Single and Paired Mutations in a Minibinder Against an Acyl Carrier Protein

Target, an acyl carrier protein from Actinomycetes (possibly one domain of a longer protein): MEKTAVLAQLKEYLETEVLRDTAIELTDETPLLEWGILTSLMTAQLVGHIRESYGLYVPAEKVVGAHFRNLDSITDLVLELDGDPHARI

Starting binder, a minibinder of 81 residues: SNMTPKEKREVLRMLRILLFQVKKDKLKKQKKLRVEFYKHLVKPMSDEQVEMYDEVEDLVDEGASKEEIIEVLEELIESVN

Here is the predicted structure of the unmutated complex.
Amino acid sequence: MEKTAVLAQLKEYLETEVLRDTAIELTDETPLLEWGILTSLMTAQLVGHIRESYGLYVPAEKVVGAHFRNLDSITDLVLELDGDPHARI
Amino acid sequence: SNMTPKEKREVLRMLRILLFQVKKDKLKKQKKLRVEFYKHLVKPMSDEQVEMYDEVEDLVDEGASKEEIIEVLEELIESVN
Repeated sequence: MEKTAVLAQLKEYLETEVLRDTAIELTDETPLLEWGILTSLMTAQLVGHIRESYGLYVPAEKVVGAHFRNLDSITDLVLELDGDPHARI
Repeated sequence: SNMTPKEKREVLRMLRILLFQVKKDKLKKQKKLRVEFYKHLVKPMSDEQVEMYDEVEDLVDEGASKEEIIEVLEELIESVN
């Protein structure tokens, strides 16, 4: 799984589902939590999207701000889970 | 204007996020986020970027309505495009 591909896919998901009709272009460092782009509800939806798109289980203890702060941190989490055989569904 | 293409993209990103926050009624309640948002702008900011941000901040501080702030943000976005 390639980092640039995962980042682009997550970027497209957030821009389409969270930022619909805004014309906002996210960068990998845009502060999603601090700027109110990613709420707790939208974070849960994103976790479900990761499960469905990548077949990866996100443990509850990893659903934290350090992992969901921006696209870069979310992408790194997906890659970490992809390298963990126990995270496969 | 005198902004480079990169500066225009960053200013537009800032303005569109501010518009998003106003539409969600977040801007007036998030004075700390306005300060943190300022830290994430293109550095250093041009005089035009500072003036645009200050115009919006003045409207918020003066108690302008949501609709007035939206109108100004849309005008600023158009002026940069």

Structures and effects on binding alike are computational calls, resting on how a structure prediction model scored each interface; nothing here was measured.

Trial 1. Two mutations were made in the starting design: Ile17Ala in helix 1 and Leu33Lys in helix 2. Ile17 sat against the target's Ile24 and Trp35, while Leu33 made only slight contact with Trp35. Predicted binding was much weaker, so the starting design remained the best design so far. The variant had no pose reliable enough to show new contacts. Probably the smaller alanine, the charged lysine or both cost greasy contact, but the pair cannot be separated.

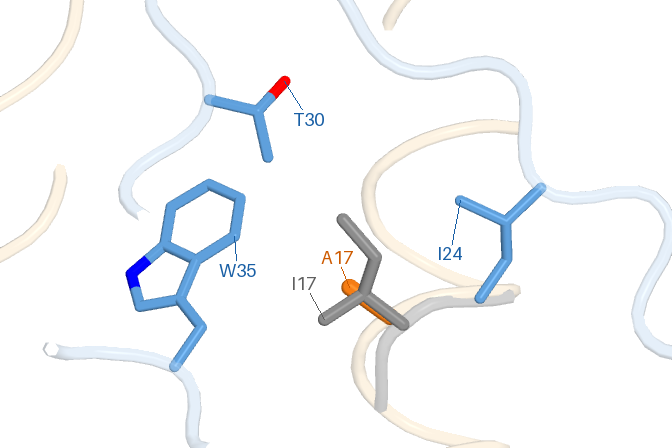
Close-up of Ile17Ala laid onto the earlier design's pose, with the old side chain gray, the new one orange and the target's Ile24, Thr30 and Trp35 blue. In every panel, a dashed line is a polar contact in that particular model; some don't hold up in repeat predictions, and the text doesn't count them.

Trial 2. Arg9Tyr changed a helix 1 residue lying at the edge of the interface, in marginal contact with the target's Glu25. The mutation was disfavored by the calculation, and the starting design was kept. No dependable pose came with it. Tyrosine lacks arginine's positive charge, which may have suited the acidic Glu25.

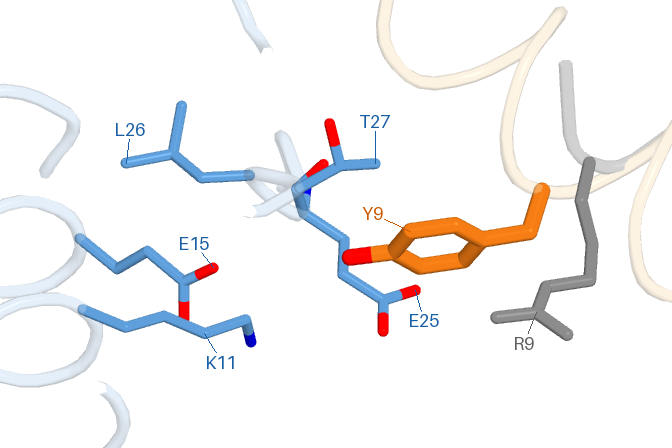
Close-up of Arg9Tyr laid onto the earlier design's pose, with the target's Lys11, Glu15, Glu25, Leu26 and Thr27.

Trial 3. Arg13Asn and Lys24Gln were both in helix 1. The Arg13 side chain hydrogen-bonded to the backbone of the target's Glu25; Lys24 had no lasting contact with the target. Computed binding went up, and the double mutant became the best design so far. Asn13 kept the hydrogen bond and also rested against Glu25, while Gln24 still made no steady contact. The whole pose shifted, so the gain cannot be assigned to either mutation; a compact polar side chain at 13 is at least compatible with it.

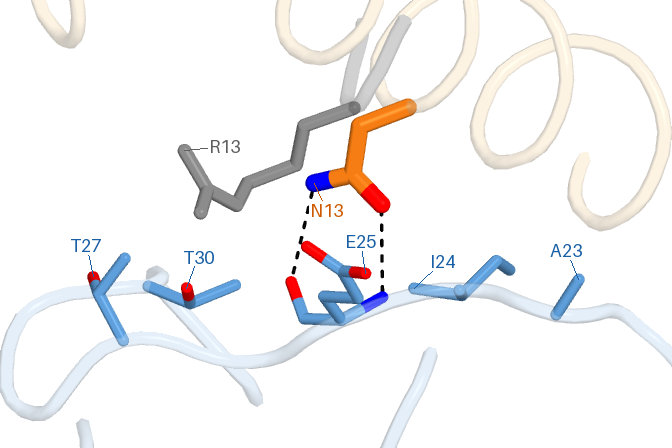
Close-up of Arg13Asn, with the target's Ala23, Ile24, Glu25, Thr27 and Thr30.

Trial 4. Arg16Lys was made in that new design. Arg16, in helix 1, lay against the target's Ala23 and Ile24. Predicted binding was weaker, and the mutation was not carried forward. Lys16 still met Ile24 but lost Ala23. Both side chains are positively charged, so charge alone does not account for the drop; the lost contact may.

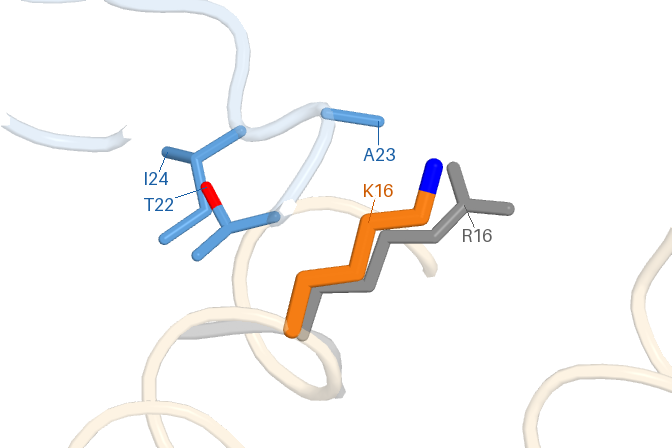
Close-up of Arg16Lys, with the target's Thr22, Ala23 and Ile24.

Trial 5. Gln21Asn shortened a helix 1 side chain that hydrogen-bonded to the backbone of the target's Trp35. The calculation strongly favored it, and this variant became the best design so far. Asn21 kept the hydrogen bond as the pose shifted. Elsewhere, the binder's Ile17 gained contact with the target's Ile37, and Leu33 now sat firmly against Trp35. The shorter side chain perhaps allowed a closer fit for these greasy neighbors.

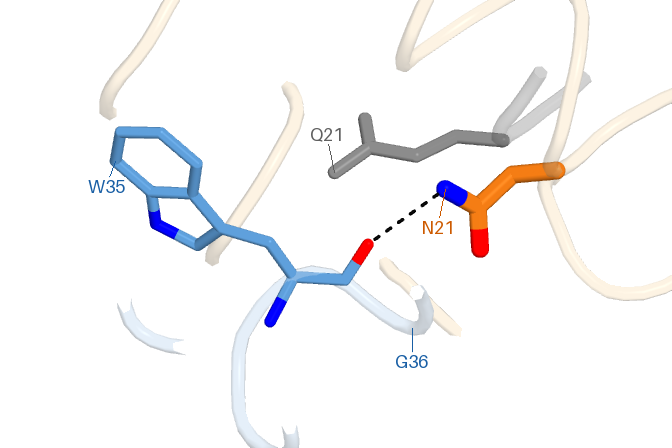
Close-up of Gln21Asn, with the target's Trp35 and Gly36.

Trial 6. Arg9Tyr returned, now joined by Phe20Asn, also in helix 1. In the current best, Arg9 lay against the target's Glu25, and Phe20 filled a greasy patch formed by Leu19, Thr22, Ile24 and Ile37. Computed binding fell sharply, and neither mutation was kept. The pose was too uncertain to read. Polar asparagine is a poor substitute for phenylalanine in such surroundings, though Arg9Tyr, already unfavorable alone in an earlier design, may have contributed.

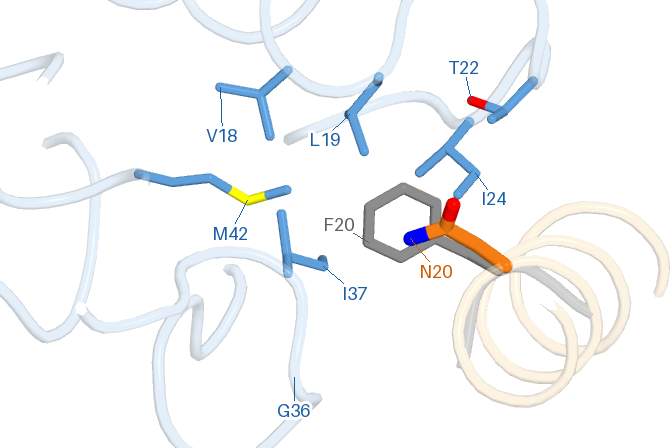
Close-up of Phe20Asn laid onto the earlier design's pose, with the target's Val18, Leu19, Thr22, Ile24, Gly36, Ile37 and Met42.

Trial 7. Asn13Val and Asn21His changed two hydrogen-bonding residues of helix 1: Asn13 bonded to the backbone of the target's Glu25 and also touched that residue, and Asn21 bonded to the backbone of Trp35. The pair was heavily disfavored by the calculation and was dropped. Val13 only grazed Glu25 and Trp35. His21 kept its hydrogen bond and added contact with Gly36, but the binder's Phe20 lost Ile24 and Ile37. Valine's side chain cannot hydrogen-bond, a likely part of the cost.

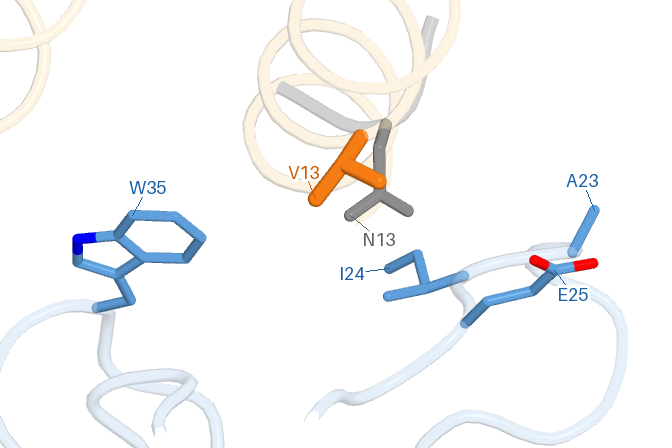
Close-up of Asn13Val, with the target's Ala23, Ile24, Glu25 and Trp35.

Trial 8. Arg16Ile in helix 1 was combined with Phe37Ala in helix 2. Arg16 covered the target's Ala23 and Ile24, and Phe37 leaned on Trp35. Predicted binding was far weaker, leaving the best design so far unchanged. With no trustworthy pose, the new contacts are unknown. Alanine offers Trp35 much less surface than phenylalanine, but the share due to each mutation is unresolved.

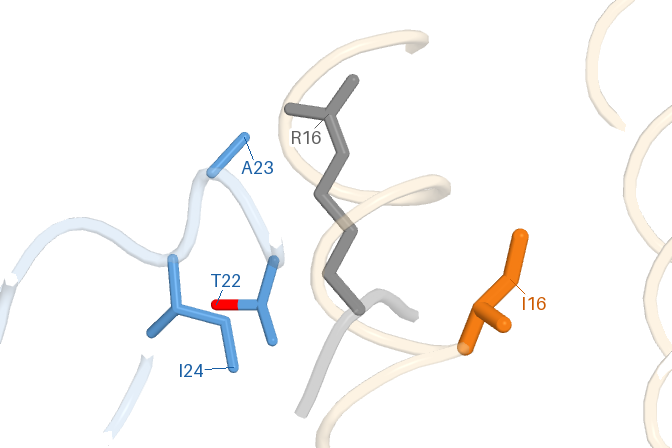
Close-up of Arg16Ile laid onto the earlier design's pose, with the target's Thr22, Ala23 and Ile24.

Trial 9. Asn21His was tried again, this time with Gln24Met. Asn21 held its hydrogen bond to the Trp35 backbone, and Gln24 made a faint contact with the target's Met42. Computed binding went down by a large margin, and the pair was set aside. The model settled on no clear pose. Histidine's larger ring may fit poorly at 21, but Gln24Met could also have done harm.

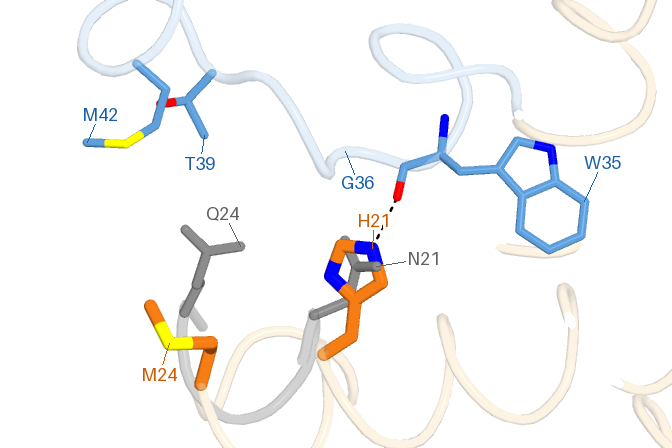
Close-up of Asn21His and Gln24Met, with the target's Trp35, Gly36, Thr39 and Met42.

Trial 10. Asn13Tyr and Phe37Trp both introduced larger aromatic side chains. Asn13 bonded to the Glu25 backbone and touched Glu25; Phe37 lay against the target's Trp35. The calculation strongly disfavored the pair, and the best design so far stood. Its pose was unreliable. Excess bulk is a reasonable suspicion, at one site or both.

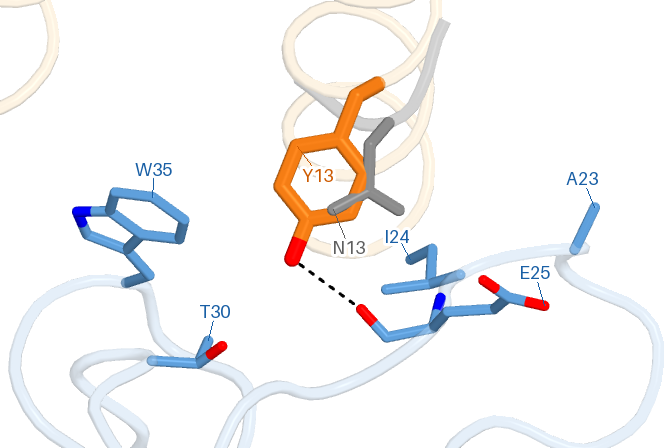
Close-up of Asn13Tyr, with the target's Ala23, Ile24, Glu25, Thr30 and Trp35.

Trial 11. Asn13Arg restored the original residue at 13, alongside Ile17Val. Asn13 had its hydrogen bond and contact at Glu25, and Ile17 touched the target's Ile24, Trp35 and Ile37. Predicted binding dropped steeply, so both mutations were discarded. Arg13 kept the backbone hydrogen bond but lay against Trp35 instead of Glu25; Val17 lost Ile37. Valine is smaller than isoleucine, which may explain that loss, but not how the total cost divides.

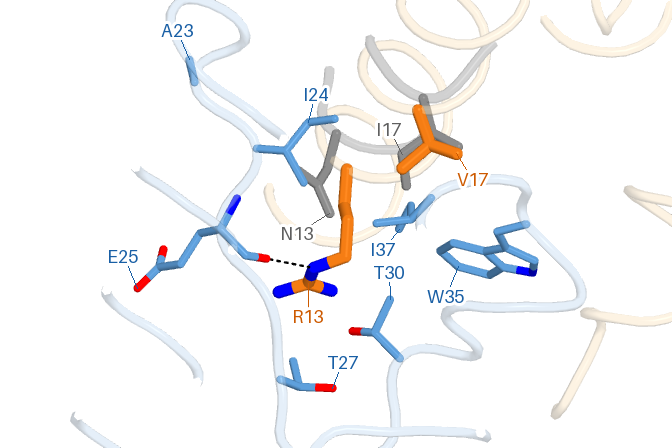
Close-up of Ile17Val and Asn13Arg, with the target's Ala23, Ile24, Glu25, Thr27, Thr30, Trp35 and Ile37.

Trial 12. Gln30Asn, in a loop, was paired with Leu33Trp in helix 2. Gln30 had light contact with the target's Glu34, Trp35 and Gly36, while Leu33 sat on Trp35. Computed binding was much weaker, and the pair was rejected. Yet Trp33 touched both Glu34 and Trp35, and the binder's Lys26 gained Thr39; Asn30 kept only a trace of contact with Glu34. The contacts do not explain so large a loss.

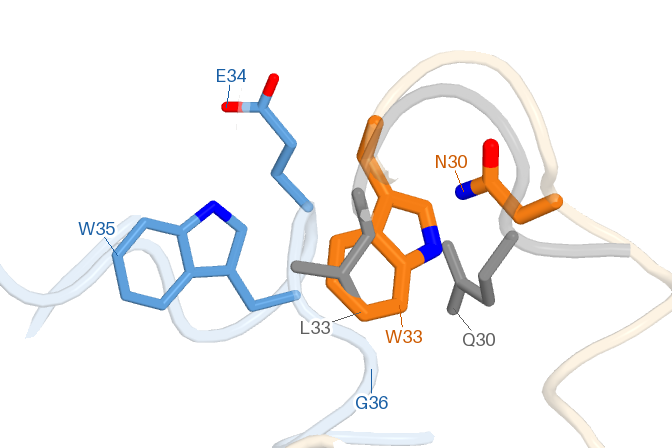
Close-up of Leu33Trp and Gln30Asn, with the target's Glu34, Trp35 and Gly36.

Trial 13. Arg9Val and Asn13His altered two helix 1 residues that both met the target's Glu25, Asn13 also through its backbone hydrogen bond. The result was a large fall in predicted binding, and the best design so far was retained. No firm pose was available. Valine removes the positive charge near Glu25, a plausible cost, though His13 may matter as much.

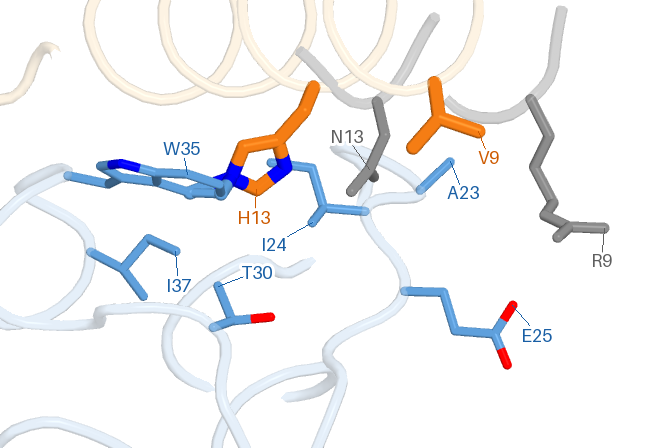
Close-up of Asn13His and Arg9Val, with the target's Ala23, Ile24, Glu25, Thr30, Trp35 and Ile37.

Trial 14. Arg16Lys came back with Asn21Asp. Arg16 covered Ala23 and Ile24 on the target, and Asn21 bonded to the Trp35 backbone. The pair was strongly disfavored by the calculation and went no further. Its contacts could not be read with confidence. Arg16Lys alone had been unfavorable in an earlier design; the negative charge of Asp21 may have added to the cost.

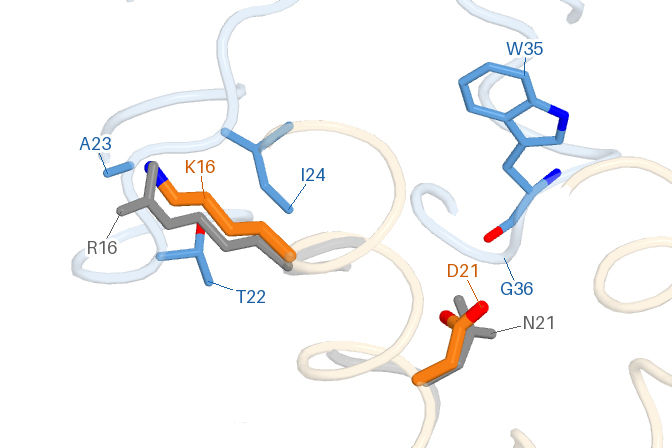
Close-up of Arg16Lys and Asn21Asp, with the target's Thr22, Ala23, Ile24, Trp35 and Gly36.

Trial 15. Leu33Gln in helix 2 was combined with Val60Leu in helix 3. Leu33 rested on the target's Trp35; Val60 had no steady target contact. Predicted binding was far weaker, and neither mutation was adopted. Gln33 lost its hold on Trp35, although the binder's His40 gained contact there, and Leu60 remained away from the target. Polar glutamine probably suits the Trp35 surface less well than leucine.

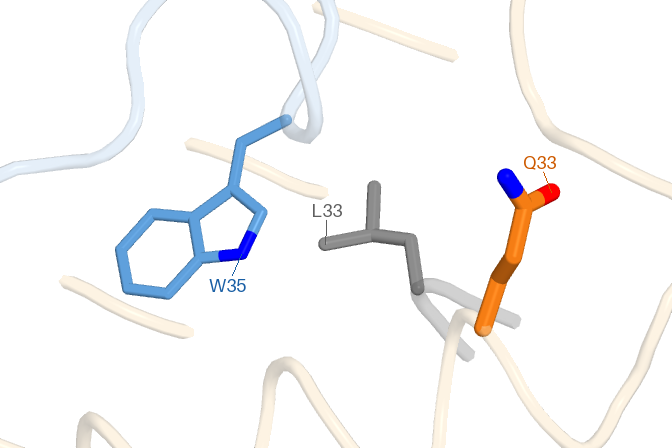
Close-up of Leu33Gln, with the target's Trp35.

Trial 16. Phe20Met and Phe37Ile each replaced an aromatic residue with an aliphatic one. Phe20 met Leu19, Thr22, Ile24 and Ile37 of the target, and Phe37 met Trp35. Computed binding went down greatly, so the best design so far was unchanged. Met20 kept all but Thr22, whereas Ile37 of the binder had no steady contact. Met14 and Glu36 of the binder moved onto Trp35, evidently without making up the loss. Losing phenylalanine's flat ring may matter at either site.

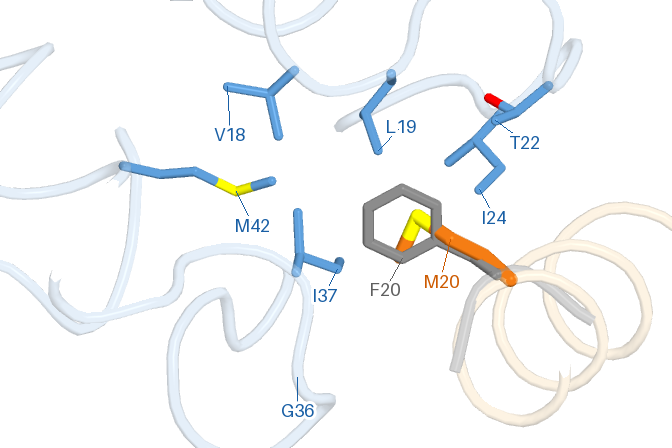
Close-up of Phe20Met, with the target's Val18, Leu19, Thr22, Ile24, Gly36, Ile37 and Met42.

Trial 17. Asn13Glu was made alone, replacing the residue that touched Glu25 and hydrogen-bonded to its backbone. The calculation disfavored it by a wide margin, and Asn13 was kept. The pose was not dependable. Here the effect belongs to one mutation, and repulsion between two negative charges, Glu13 and the target's Glu25, is a likely cause.

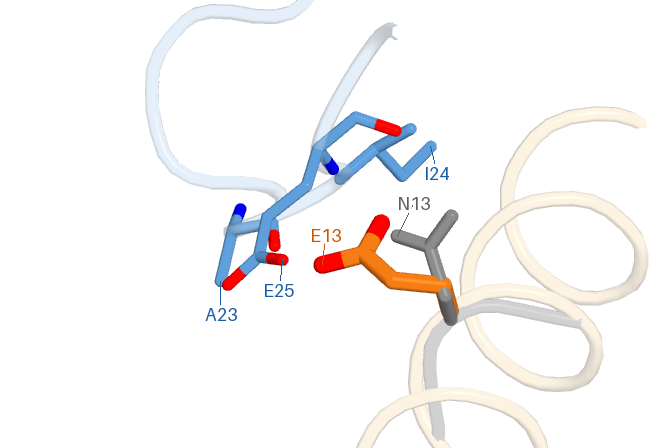
Close-up of Asn13Glu laid onto the earlier design's pose, with the target's Ala23, Ile24 and Glu25.

Trial 18. Asn13Tyr was tested by itself, again replacing the side chain bonded to the Glu25 backbone. Predicted binding was much weaker, and the mutation was not carried forward. Tyr13 kept that hydrogen bond, gained another to Thr30, and lay against the target's Ile24 and Trp35. But the binder's Ile17 lost Ile37, and Phe20 lost Thr22 and Ile24. The bulky ring seems to have gained contacts of its own at its neighbors' expense.

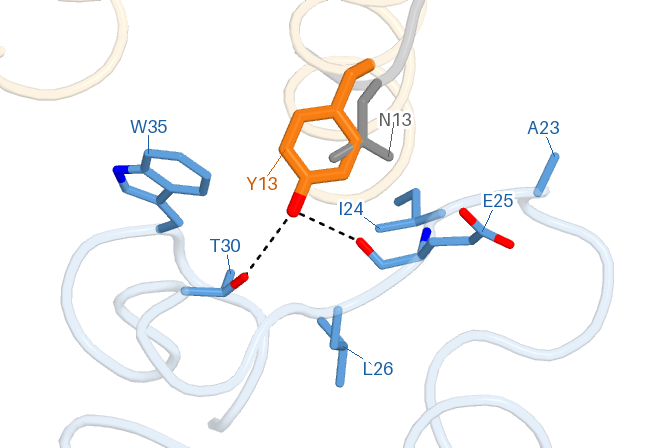
Close-up of Asn13Tyr, with the target's Ala23, Ile24, Glu25, Leu26, Thr30 and Trp35.

Trial 19. Lys26Gln and Gln30Lys changed two loop residues. Lys26 only brushed the target's Thr39, and Gln30 had light contact with Glu34, Trp35 and Gly36. Computed binding went up, and the pair was carried into a new best design so far. Gln26 hydrogen-bonded to the backbone of Gly36, and Lys30 to the backbone of Leu33, though the binder's Ile17 lost Ile37. The two new hydrogen bonds plausibly outweighed that loss; the mutations were not tested apart.

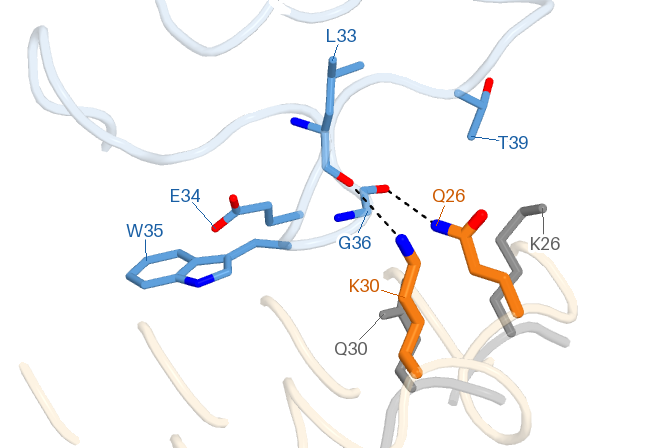
Close-up of Gln30Lys and Lys26Gln, with the target's Leu33, Glu34, Trp35, Gly36 and Thr39.

The overall best is the design from Trial 19, which carries Arg13Asn, Gln21Asn, Lys24Gln, Lys26Gln and Gln30Lys. Its predicted binding is far stronger than that of the starting design.

Final binder: SNMTPKEKREVLNMLRILLFNVKQDQLKKKKKLRVEFYKHLVKPMSDEQVEMYDEVEDLVDEGASKEEIIEVLEELIESVN

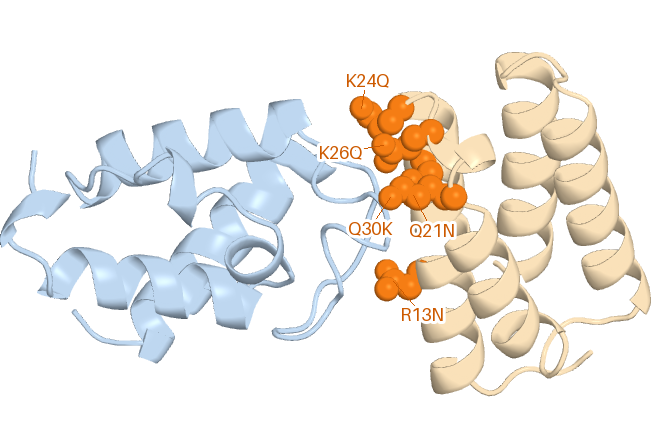
The whole final complex, with the target pale blue, the binder pale orange and the side chains that differ from the start shown as orange spheres.

What this target wants from a binder

The predictions favor a greasy core bordered by well-placed polar groups. In the binder, Ile17 and Phe20 cover the target's Ile24 and its surroundings, while Leu33 and Phe37 lie against Trp35. Smaller, polar or charged replacements at these positions accompanied large predicted losses, and so did tryptophan at 33 or 37. All were made in pairs, so keeping the original residues is a cautious choice, not a proven need.

Position 13 favors asparagine, which bonds to the Glu25 backbone. Glutamate and tyrosine were each strongly unfavorable alone, which argues against negative charge and large rings; valine, histidine and arginine also fared badly, but only in pairs. At position 21, asparagine was clearly favored over the longer glutamine for reaching the Trp35 backbone, while histidine and aspartate appeared only in unfavorable pairs.

Arginine is favored at 16, where even lysine was worse, and at 9, near Glu25, where tyrosine was worse. In the loop, Gln26 and Lys30 are favored together for their hydrogen bonds to the target's backbone. Above all, the calculations caution against judging a mutation by its own new contacts: Tyr13 gained several, yet its neighbors lost theirs and predicted binding fell.